# Side-chain swaps in a minibinder for FliN

The target is FliN, a flagellar motor switch protein, here from a Gemmatimonadota bacterium. The binder is a miniprotein of 88 residues. Nothing here has been measured: every structure and every effect on binding is a computed prediction.

Target sequence: MATSKAKQKPAPARSDTVPTQIGLTMSVELGRAKITLDDALTYTEQSVIELDKLVGEPVNILVNGTLFARGEVMTVDEKFGVQVVEVLDPDSKEADNA

Starting design: GLRVEHEDPNGEAMIVEADGDVIEFKLSLWFENGRQVPNGVPPPGSRDRSPFTVRLIKDDIDVEYEMERYFDPDENRYKIEVLRVRRR

Co-folded model of the target and the binder:
């Protein structure tokens, strides 16, 4: 993920009276697990639930709660980064929602 | 129907929802303006564990779970371990 541009000049003067805050909330799904209530009722201390994705498999990327893309998660300098692999058509997605 | 309540002291790293009698756990990273928001997800290679709770309620069932999420380096996946179960 490369968000730091060394020479970034934001547009400091906005003439409209309504503030437009450019805030992007992106979430990256690292994995999911589905269990039934019946299964959950069998759980005790030390029971383990495995999430369905290995680190390195393509993950779902959501923007403001809407499925946007699939990508790959990587570690860069002790931080998570994400590289987009495929941008998805939001109107055609039936599989995952957020 | 089944109702799920969950509490995550580190925000929304773990989202837990019910669909009928199926409970779905979703583990997510969050980024705001291109920067990761610290949300308690241990990176791969970390030995940290991150707690959260889940409460399942249906009819006469009311069960609360204390849980931890962590990365398993041997299997290269994230996991959830149950620490405690309280039946009410």
């Amino acid at each position: 993920m490369a968000t730091s541009k060394a020479k970034q000049k934001p547009a400091p003067a906005r003439s409209d009276t309504v503030p437009t805050q450019i805030g992007l909330t992106m979430s990256v799904e690292l994995g999911r697990a589905k269990i039934t209530l019946d299964d959950a009722l069998t759980y005790t201390e030390q029971s383990v639930i495995e999430l369905d994705k290995l680190v390195g498999e393509p993950v779902n990327i959501l923007v403001n709660g809407t499925l946007f893309a699939r990508g790959e998660v990587m570690t860069v300098d002790e931080k998570f980064g994400v590289q987009v692999v495929e941008v998805l058509d939001p109107d055609s997605k039936e599989a995952d929602n957020a | 129907g089944l109702r799920v309540e969950h509490e995550d002291p580190n925000g929304e790293a773990m989202i837990v929802e019910a669909d009928g009698d199926v409970i779905e756990f979703k583990l997510s990273l969050w980024f705001e303006n291109g920067r990761q928001v610290p949300n308690g997800v241990p990176p791969p290679g970390s030995r940290d564990r991150s707690p959260f709770t889940v409460r399942l309620i249906k009819d006469d069932i009311d069960v609360e779970y204390e849980m931890e999420r962590y990365f398993d380096p041997d299997e290269n996946r994230y996991k959830i371990e149950v620490l405690r179960v309280r039946r009410r």

The starting design pairs its strands with FliN's. The binder's backbone from Asp21 to Asn33 hydrogen bonds along the target's Leu24 to Leu37, and a second stretch, Asn76 to Val82, follows the target's Gln46 to Val55. A binder loop carrying Val41, Pro43 and Pro44 lies over FliN's Phe80.

Each mutant is made from the incumbent, the best design so far, and compared with it. Swapped residues always belong to the binder.

## Glu32Asp

What does a shorter acid do at position 32? The glutamate only grazes FliN's Leu24 and Thr25.

Predicted binding is about the same, so the starting design stays. The aspartate hydrogen bonds to the target's Thr25, but a polar contact that competes with water may bring little net gain.

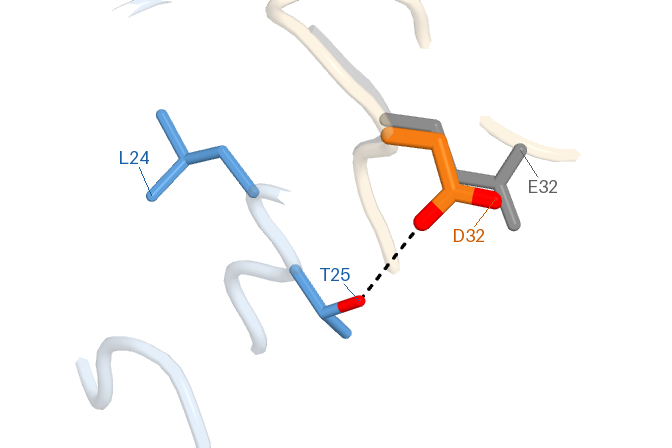
Glu32Asp beside FliN's Leu24 and Thr25, with the old side chain gray, the new one orange and target residues blue. In every panel, a dashed line is a polar contact in that particular model; the discussion ignores those that don't recur across predictions.

## Pro43Leu

How does leucine compare with the loop proline that rests against FliN's Phe80?

This mutant is predicted to bind better and becomes the incumbent. Leu43 keeps the contact with Phe80 and also reaches the target's Glu78 and Lys79. Its longer side chain probably covers more of the aromatic ring and the carbon portions of those charged neighbors.

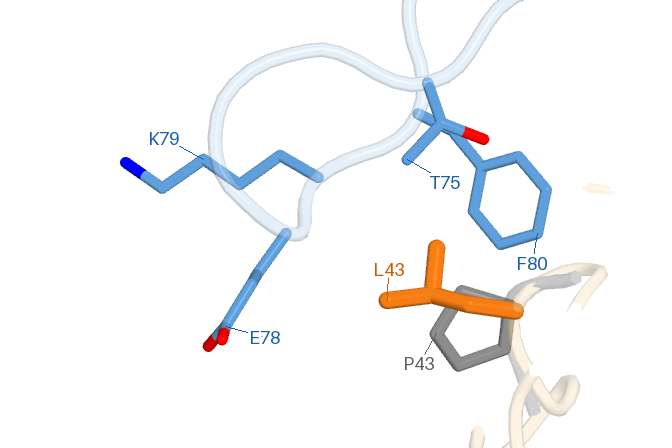
Pro43Leu with the target's Thr75, Glu78, Lys79 and Phe80.

## Pro44Leu + Arg77Gln

What happens when the next proline becomes leucine and Arg77 loses its charge? Pro44 touches FliN's Phe80. Arg77 lies against the target's Glu50 and Leu54, forming a salt bridge with the former and a hydrogen bond to the Leu51 backbone.

The pair is predicted to weaken binding and is dropped. Leu44 spreads onto FliN's Val55, Val73 and Met74, while Gln77 keeps the arginine's contacts apart from the salt bridge. The lost charge pair or a loosened loop could outweigh the added packing, but the two cannot be separated.

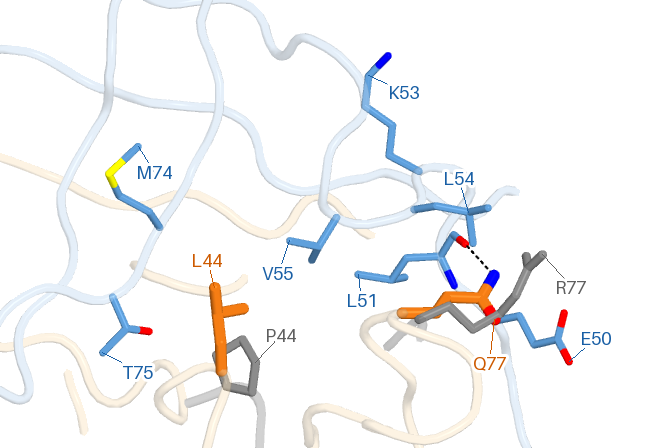
Pro44Leu + Arg77Gln among FliN residues including Glu50, Leu54, Val55 and Met74.

## Leu27Ile + Leu29Arg

How do an isomer and a charged residue fare in the paired strand? Leu27 sits against FliN's Leu30 and Leu51, and Leu29 against its Leu30 and Phe80.

The modelled interface deteriorates, and the incumbent stands. Both new residues keep the same partners and backbone bonds, but the binder's Phe31 loses the target's Val82, and its Val41 and Pro44 lose Phe80. A charge among nonpolar side chains is the likelier culprit, though isoleucine's different branching may contribute.

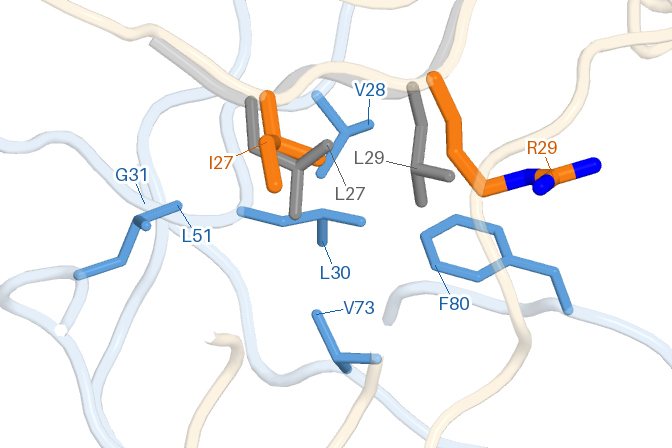
Leu27Ile + Leu29Arg near the target's Val28, Leu30, Leu51 and Phe80.

## Arg47Asp

Does reversing a charge matter at Arg47, a loop residue with no lasting hold on FliN?

The prediction hardly moves, and arginine is retained. Asp47 stays clear of the target too, which probably explains the indifference.

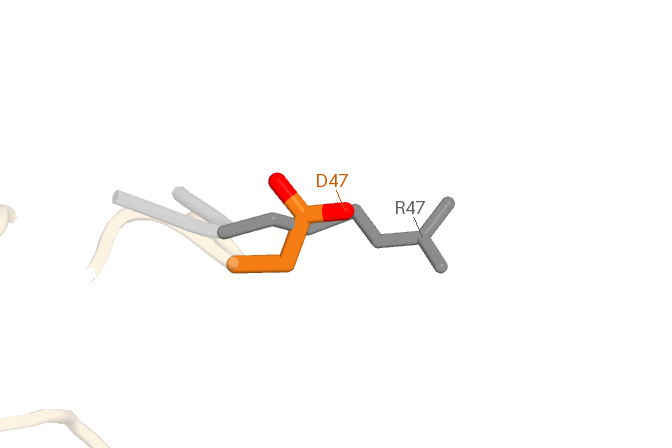
Arg47Asp, with no target residue close enough to show.

## Leu83Arg

What about a positive charge at Leu83, which brushes FliN's Glu45?

The mutant scores level with the incumbent and is set aside. Arg83 only skims Glu45 and forms no salt bridge, so a nearby opposite charge is apparently not enough.

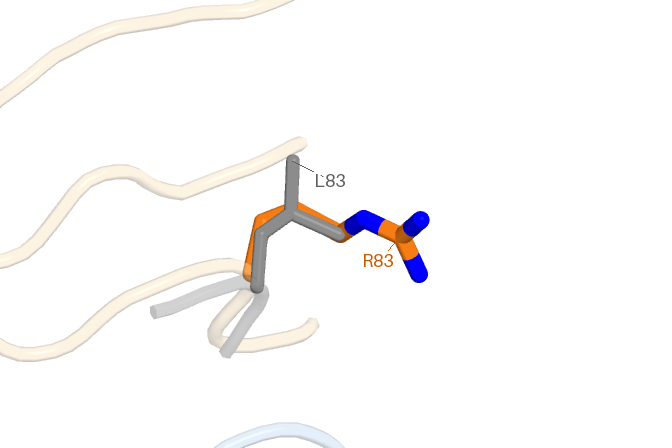
Leu83Arg, with no FliN residue near enough to appear.

## Glu12Arg + Phe31Trp

What comes of a charge reversal combined with a larger ring? Glu12 is in a loop that does not engage FliN. Phe31 shares backbone hydrogen bonding with the target's Met26 and nestles against Met26, Val28 and Val82.

Together the swaps are predicted to strengthen binding, and both are carried forward. Trp31 retains those contacts and adds FliN's Phe80, while the binder's Leu29 picks up the target's Val28. Arg12 finds no partner. Fuller coverage of the hydrophobic patch is a plausible reason, although neither swap is tested alone.

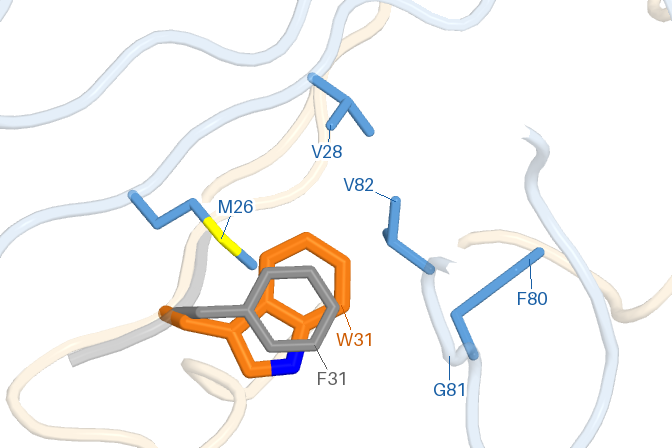
Phe31Trp against FliN's Met26, Val28, Phe80 and Val82.

## Leu56Val

How does the design respond to shortening Leu56, which lightly touches FliN's Leu37 and Ala40?

Predicted binding is essentially unchanged, so leucine stays. Val56 grazes only Leu37, suggesting that the original contact contributes little.

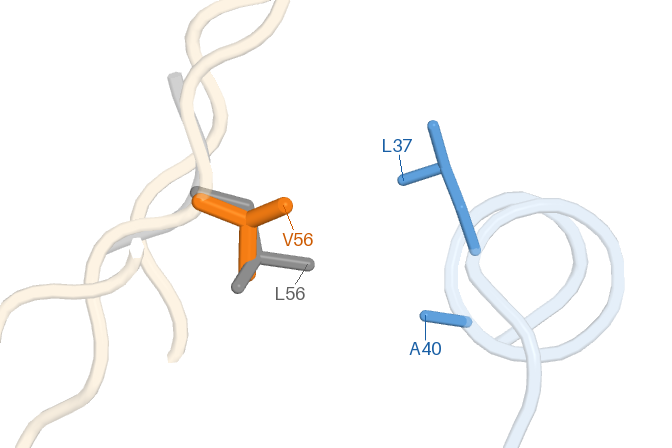
Leu56Val near the target's Leu37 and Ala40.

## Ile80Ala

What if the binder's Ile80 is cut back to a methyl group? It meets FliN's Ile49 through both packing and backbone hydrogen bonding.

The mutant scores about the same and is not adopted. Ala80 loses the packing but preserves the backbone pairing, which may be this position's main contribution.

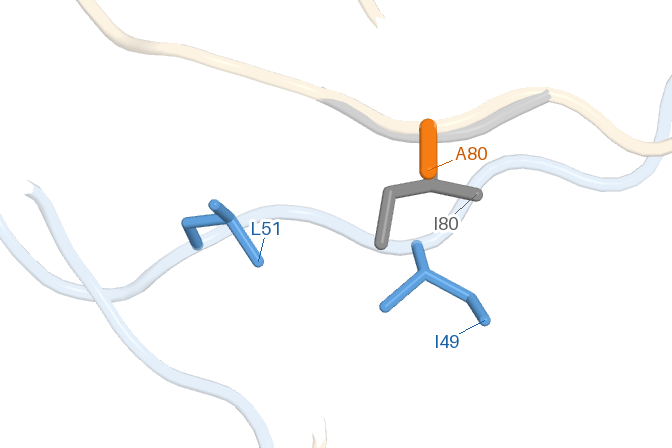
Ile80Ala beside FliN's Ile49 and Leu51.

## Glu24Asp

Does the length of the acid matter at Glu24? It lies along FliN's Arg32 and Lys34 and forms a salt bridge with the arginine.

No clear change in binding is predicted, and glutamate remains. Asp24 packs less against Arg32 but keeps the salt bridge and the Lys34 contact, perhaps because these flexible partners can adjust.

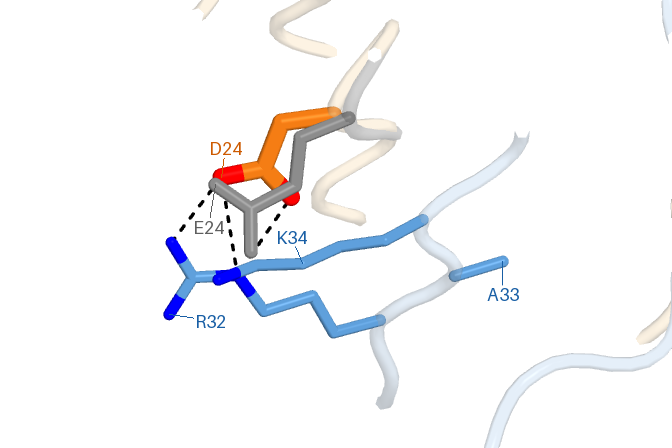
Glu24Asp with the target's Arg32, Ala33 and Lys34.

## Asp21Asn

What does removing the charge do at Asp21, whose backbone hydrogen bonds to that of FliN's Leu37?

The modelled interface holds steady, and the incumbent with it. Asn21 makes the same bond, as expected of a main-chain contact.

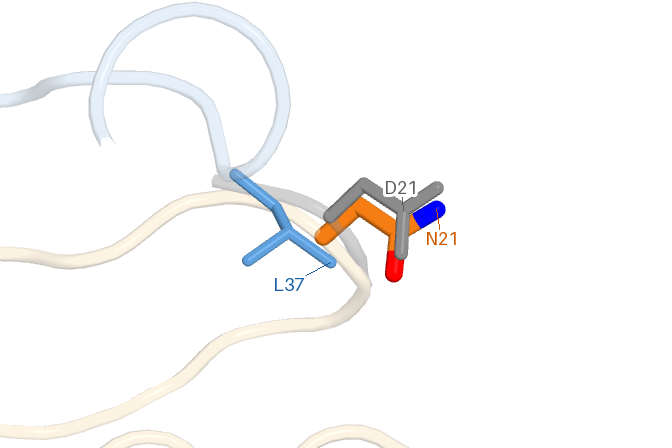
Asp21Asn next to FliN's Leu37.

## Glu75Gln

The binder's Glu75 sits close to another negative charge, FliN's Glu50. How does a neutral amide compare?

It scores much like the incumbent and is left behind. Gln75 removes the like-charge pairing and brushes the target's Glu50 and Leu54. Any repulsion is presumably mild, perhaps screened by water.

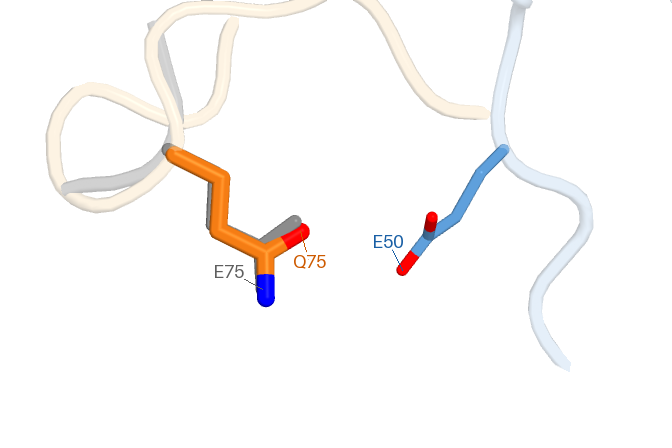
Glu75Gln near the target's Glu50.

## Phe25His + Leu29Asn

What follows when two nonpolar strand residues turn polar? Phe25 contacts FliN's Ile35 and Ile49, and Leu29 contacts its Val28, Leu30 and Phe80.

The mutant is predicted to bind far worse and is discarded. The backbone bonds survive, but His25 loses both isoleucines and Asn29 packs only against Phe80. The binder's Ile23 and Trp31 also lose their packing with the target's Ile35 and Val82, respectively. Polar groups probably cover this greasy surface poorly and are costly to bury, though each swap's share is unknown.

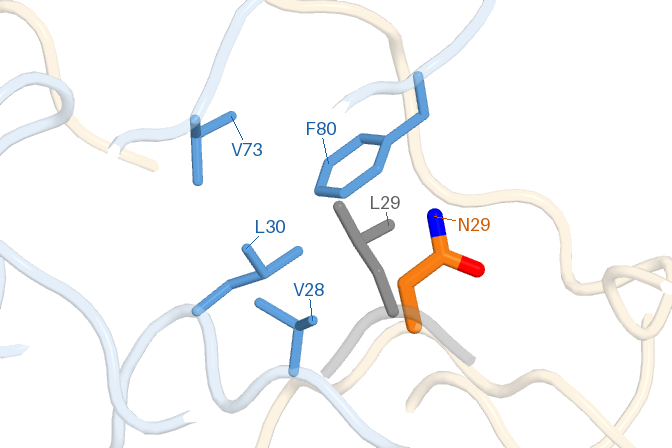
Leu29Asn with FliN's Val28, Leu30, Val73 and Phe80.

## Arg69Tyr

What does an aromatic ring do in place of Arg69, a strand residue with no persistent contact with FliN?

The swap is predicted to stabilize the complex, making this the new incumbent. Tyr69 does not engage the target either. Elsewhere, the binder's Glu24 gains a salt bridge with FliN's Lys34, and its Ile80 meets the target's Leu51. Tyrosine suits β-strands and might steady the binder's fold, but the contacts offer no direct explanation.

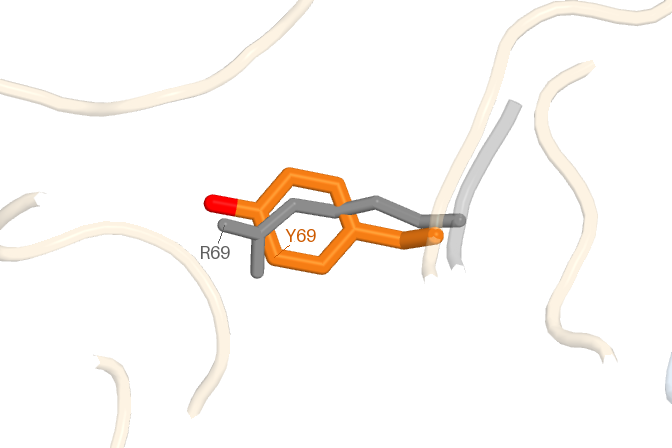
Arg69Tyr, with no target residue within drawing range.

## Ile23Val + Val85Glu

How do a smaller hydrophobe and a new acid work together? Ile23 pairs its backbone with FliN's Ile35 and leans on Ile35 and Leu37. Val85 touches the target's Thr44.

Predicted binding stays about where it was, and neither swap is kept. Val23 holds the backbone pairing but loses the packing, while Glu85 still touches Thr44. The binder's Leu56 now meets FliN's Leu37, possibly compensating.

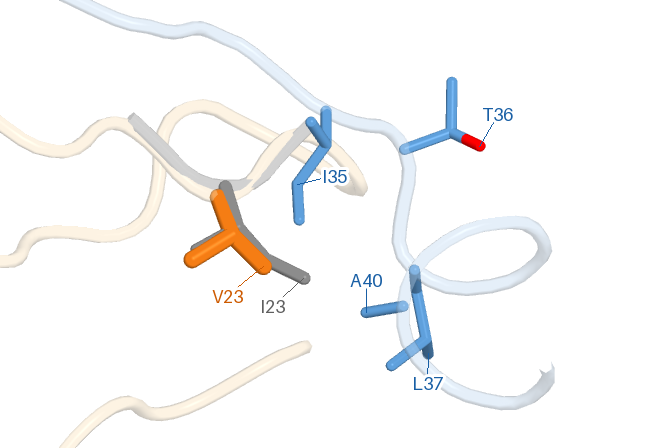
Ile23Val beside the target's Ile35, Thr36, Leu37 and Ala40.

## Ile23Leu + Glu81Gln

And if Ile23, against FliN's Ile35 and Leu37, becomes leucine, while Glu81, against its Gln46, becomes an amide?

The two designs score alike, so the incumbent stays. Leu23 keeps the target's Ile35 but loses Leu37, as does the binder's Lys58 for the latter contact. Gln81 still lies against Gln46. Both positions seem to tolerate conservative changes.

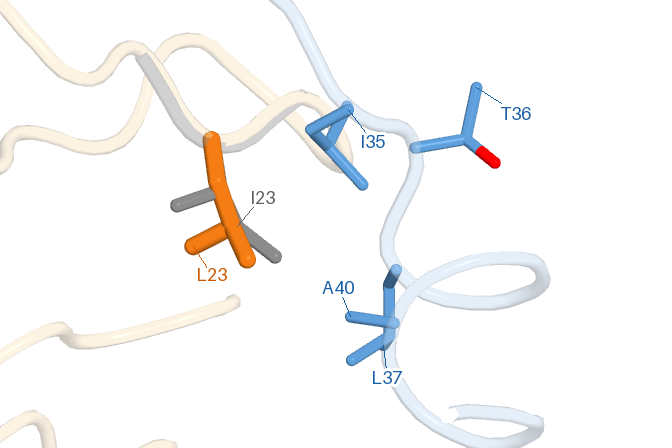
Ile23Leu with FliN's Ile35, Thr36, Leu37 and Ala40.

## Ser28Pro + Val41Ala

What is the effect of a proline in the strand and a smaller residue in the loop? Ser28 skims FliN's Val28, Glu29 and Leu30, and Val41 rests on its Phe80.

The combination is predicted to destabilize the complex and is not carried forward. Pro28 still grazes the target's Val28 and Glu29, and Ala41 still reaches Phe80. Other contacts shift, with the binder's Gln36 gaining Phe80, its Trp30 losing Thr25 and its Glu24 losing the Lys34 salt bridge. Proline lacks a backbone NH and may distort the strand, but alanine's smaller surface could also matter.

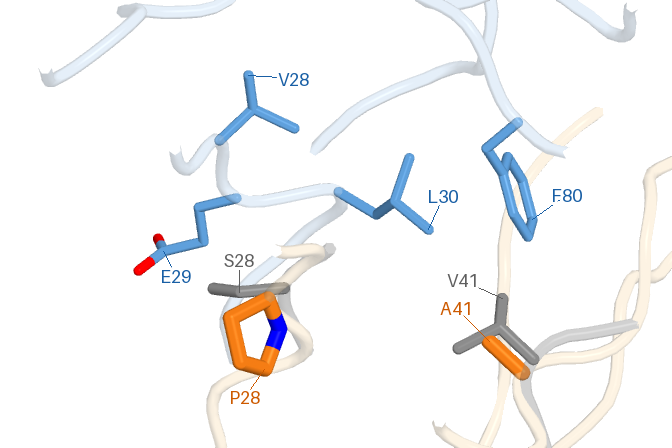
Ser28Pro + Val41Ala near the target's Val28, Glu29, Leu30 and Phe80.

## Ile61Val

Ile61 lies against Leu41 in FliN's short helix. What difference does one less carbon make?

Hardly any is predicted, and isoleucine is retained. Val61 still reaches Leu41, so either branched side chain seems adequate.

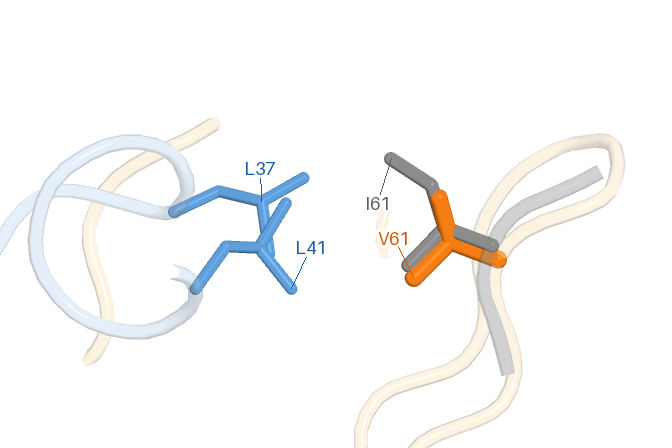
Ile61Val with FliN's Leu37 and Leu41.

## Ile23Val + Arg84Leu

How does valine at position 23 fare alongside a different swap? Ile23 contacts FliN's Ile35 and Leu37, while Arg84 only brushes its Glu45.

The mutant scores on a par with the incumbent, which stays. Val23 again gives up packing but keeps its backbone pairing, and the binder's Leu56 again meets the target's Leu37. Leu84 is as loosely engaged as the arginine, so its charge appears dispensable.

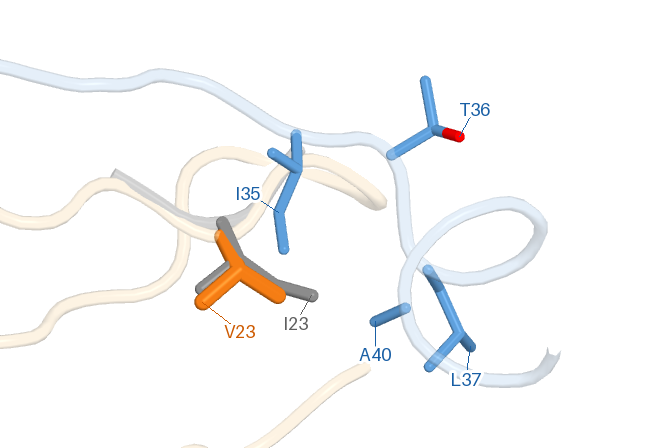
Ile23Val near the target's Ile35, Thr36, Leu37 and Ala40.

## The final design

The best design carries Glu12Arg + Phe31Trp + Pro43Leu + Arg69Tyr. It is predicted to bind far better than the starting design, and its interface is modelled with confidence.

Final sequence: GLRVEHEDPNGRAMIVEADGDVIEFKLSLWWENGRQVPNGVPLPGSRDRSPFTVRLIKDDIDVEYEMEYYFDPDENRYKIEVLRVRRR

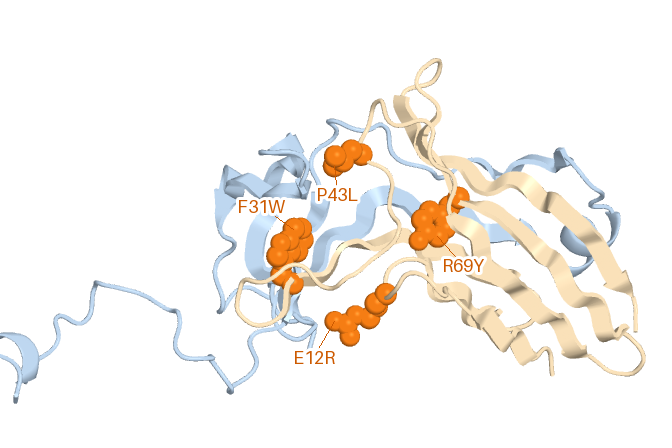
The whole final complex, with FliN pale blue, the binder pale orange and the side chains that differ from the start as orange spheres.

## What FliN wants from a binder

The predictions favor two paired binder strands with large nonpolar side chains over FliN's hydrophobic surface. The binder's Phe25 covers the target's Ile35 and Ile49, while its Leu27 and Tyr78 cover Leu30 and Leu51. Around FliN's Phe80, the favored arrangement has leucine at binder positions 29 and 43 and a large aromatic at 31, with Val41 and Pro44 alongside. Leucine at 43 helps on its own, whereas tryptophan at 31 is supported only in combination with Arg12. Tyrosine at 69 is also favored, for unclear reasons.

The predictions are more relaxed at binder positions 21, 23 and 80, where backbone pairing survives the swaps tried. Either acid at position 24 serves against FliN's Arg32, and changing the charge at peripheral positions 47, 75, 83 or 84 makes little difference.

The changes to avoid all come from paired swaps, so individual blame is uncertain. The models disfavor mutants with a polar or charged residue at binder position 29, most strongly when Phe25 also turns polar. They also argue against proline at 28 combined with a trimmed Val41, and against replacing Pro44 while giving up Arg77's salt bridge to FliN's Glu50.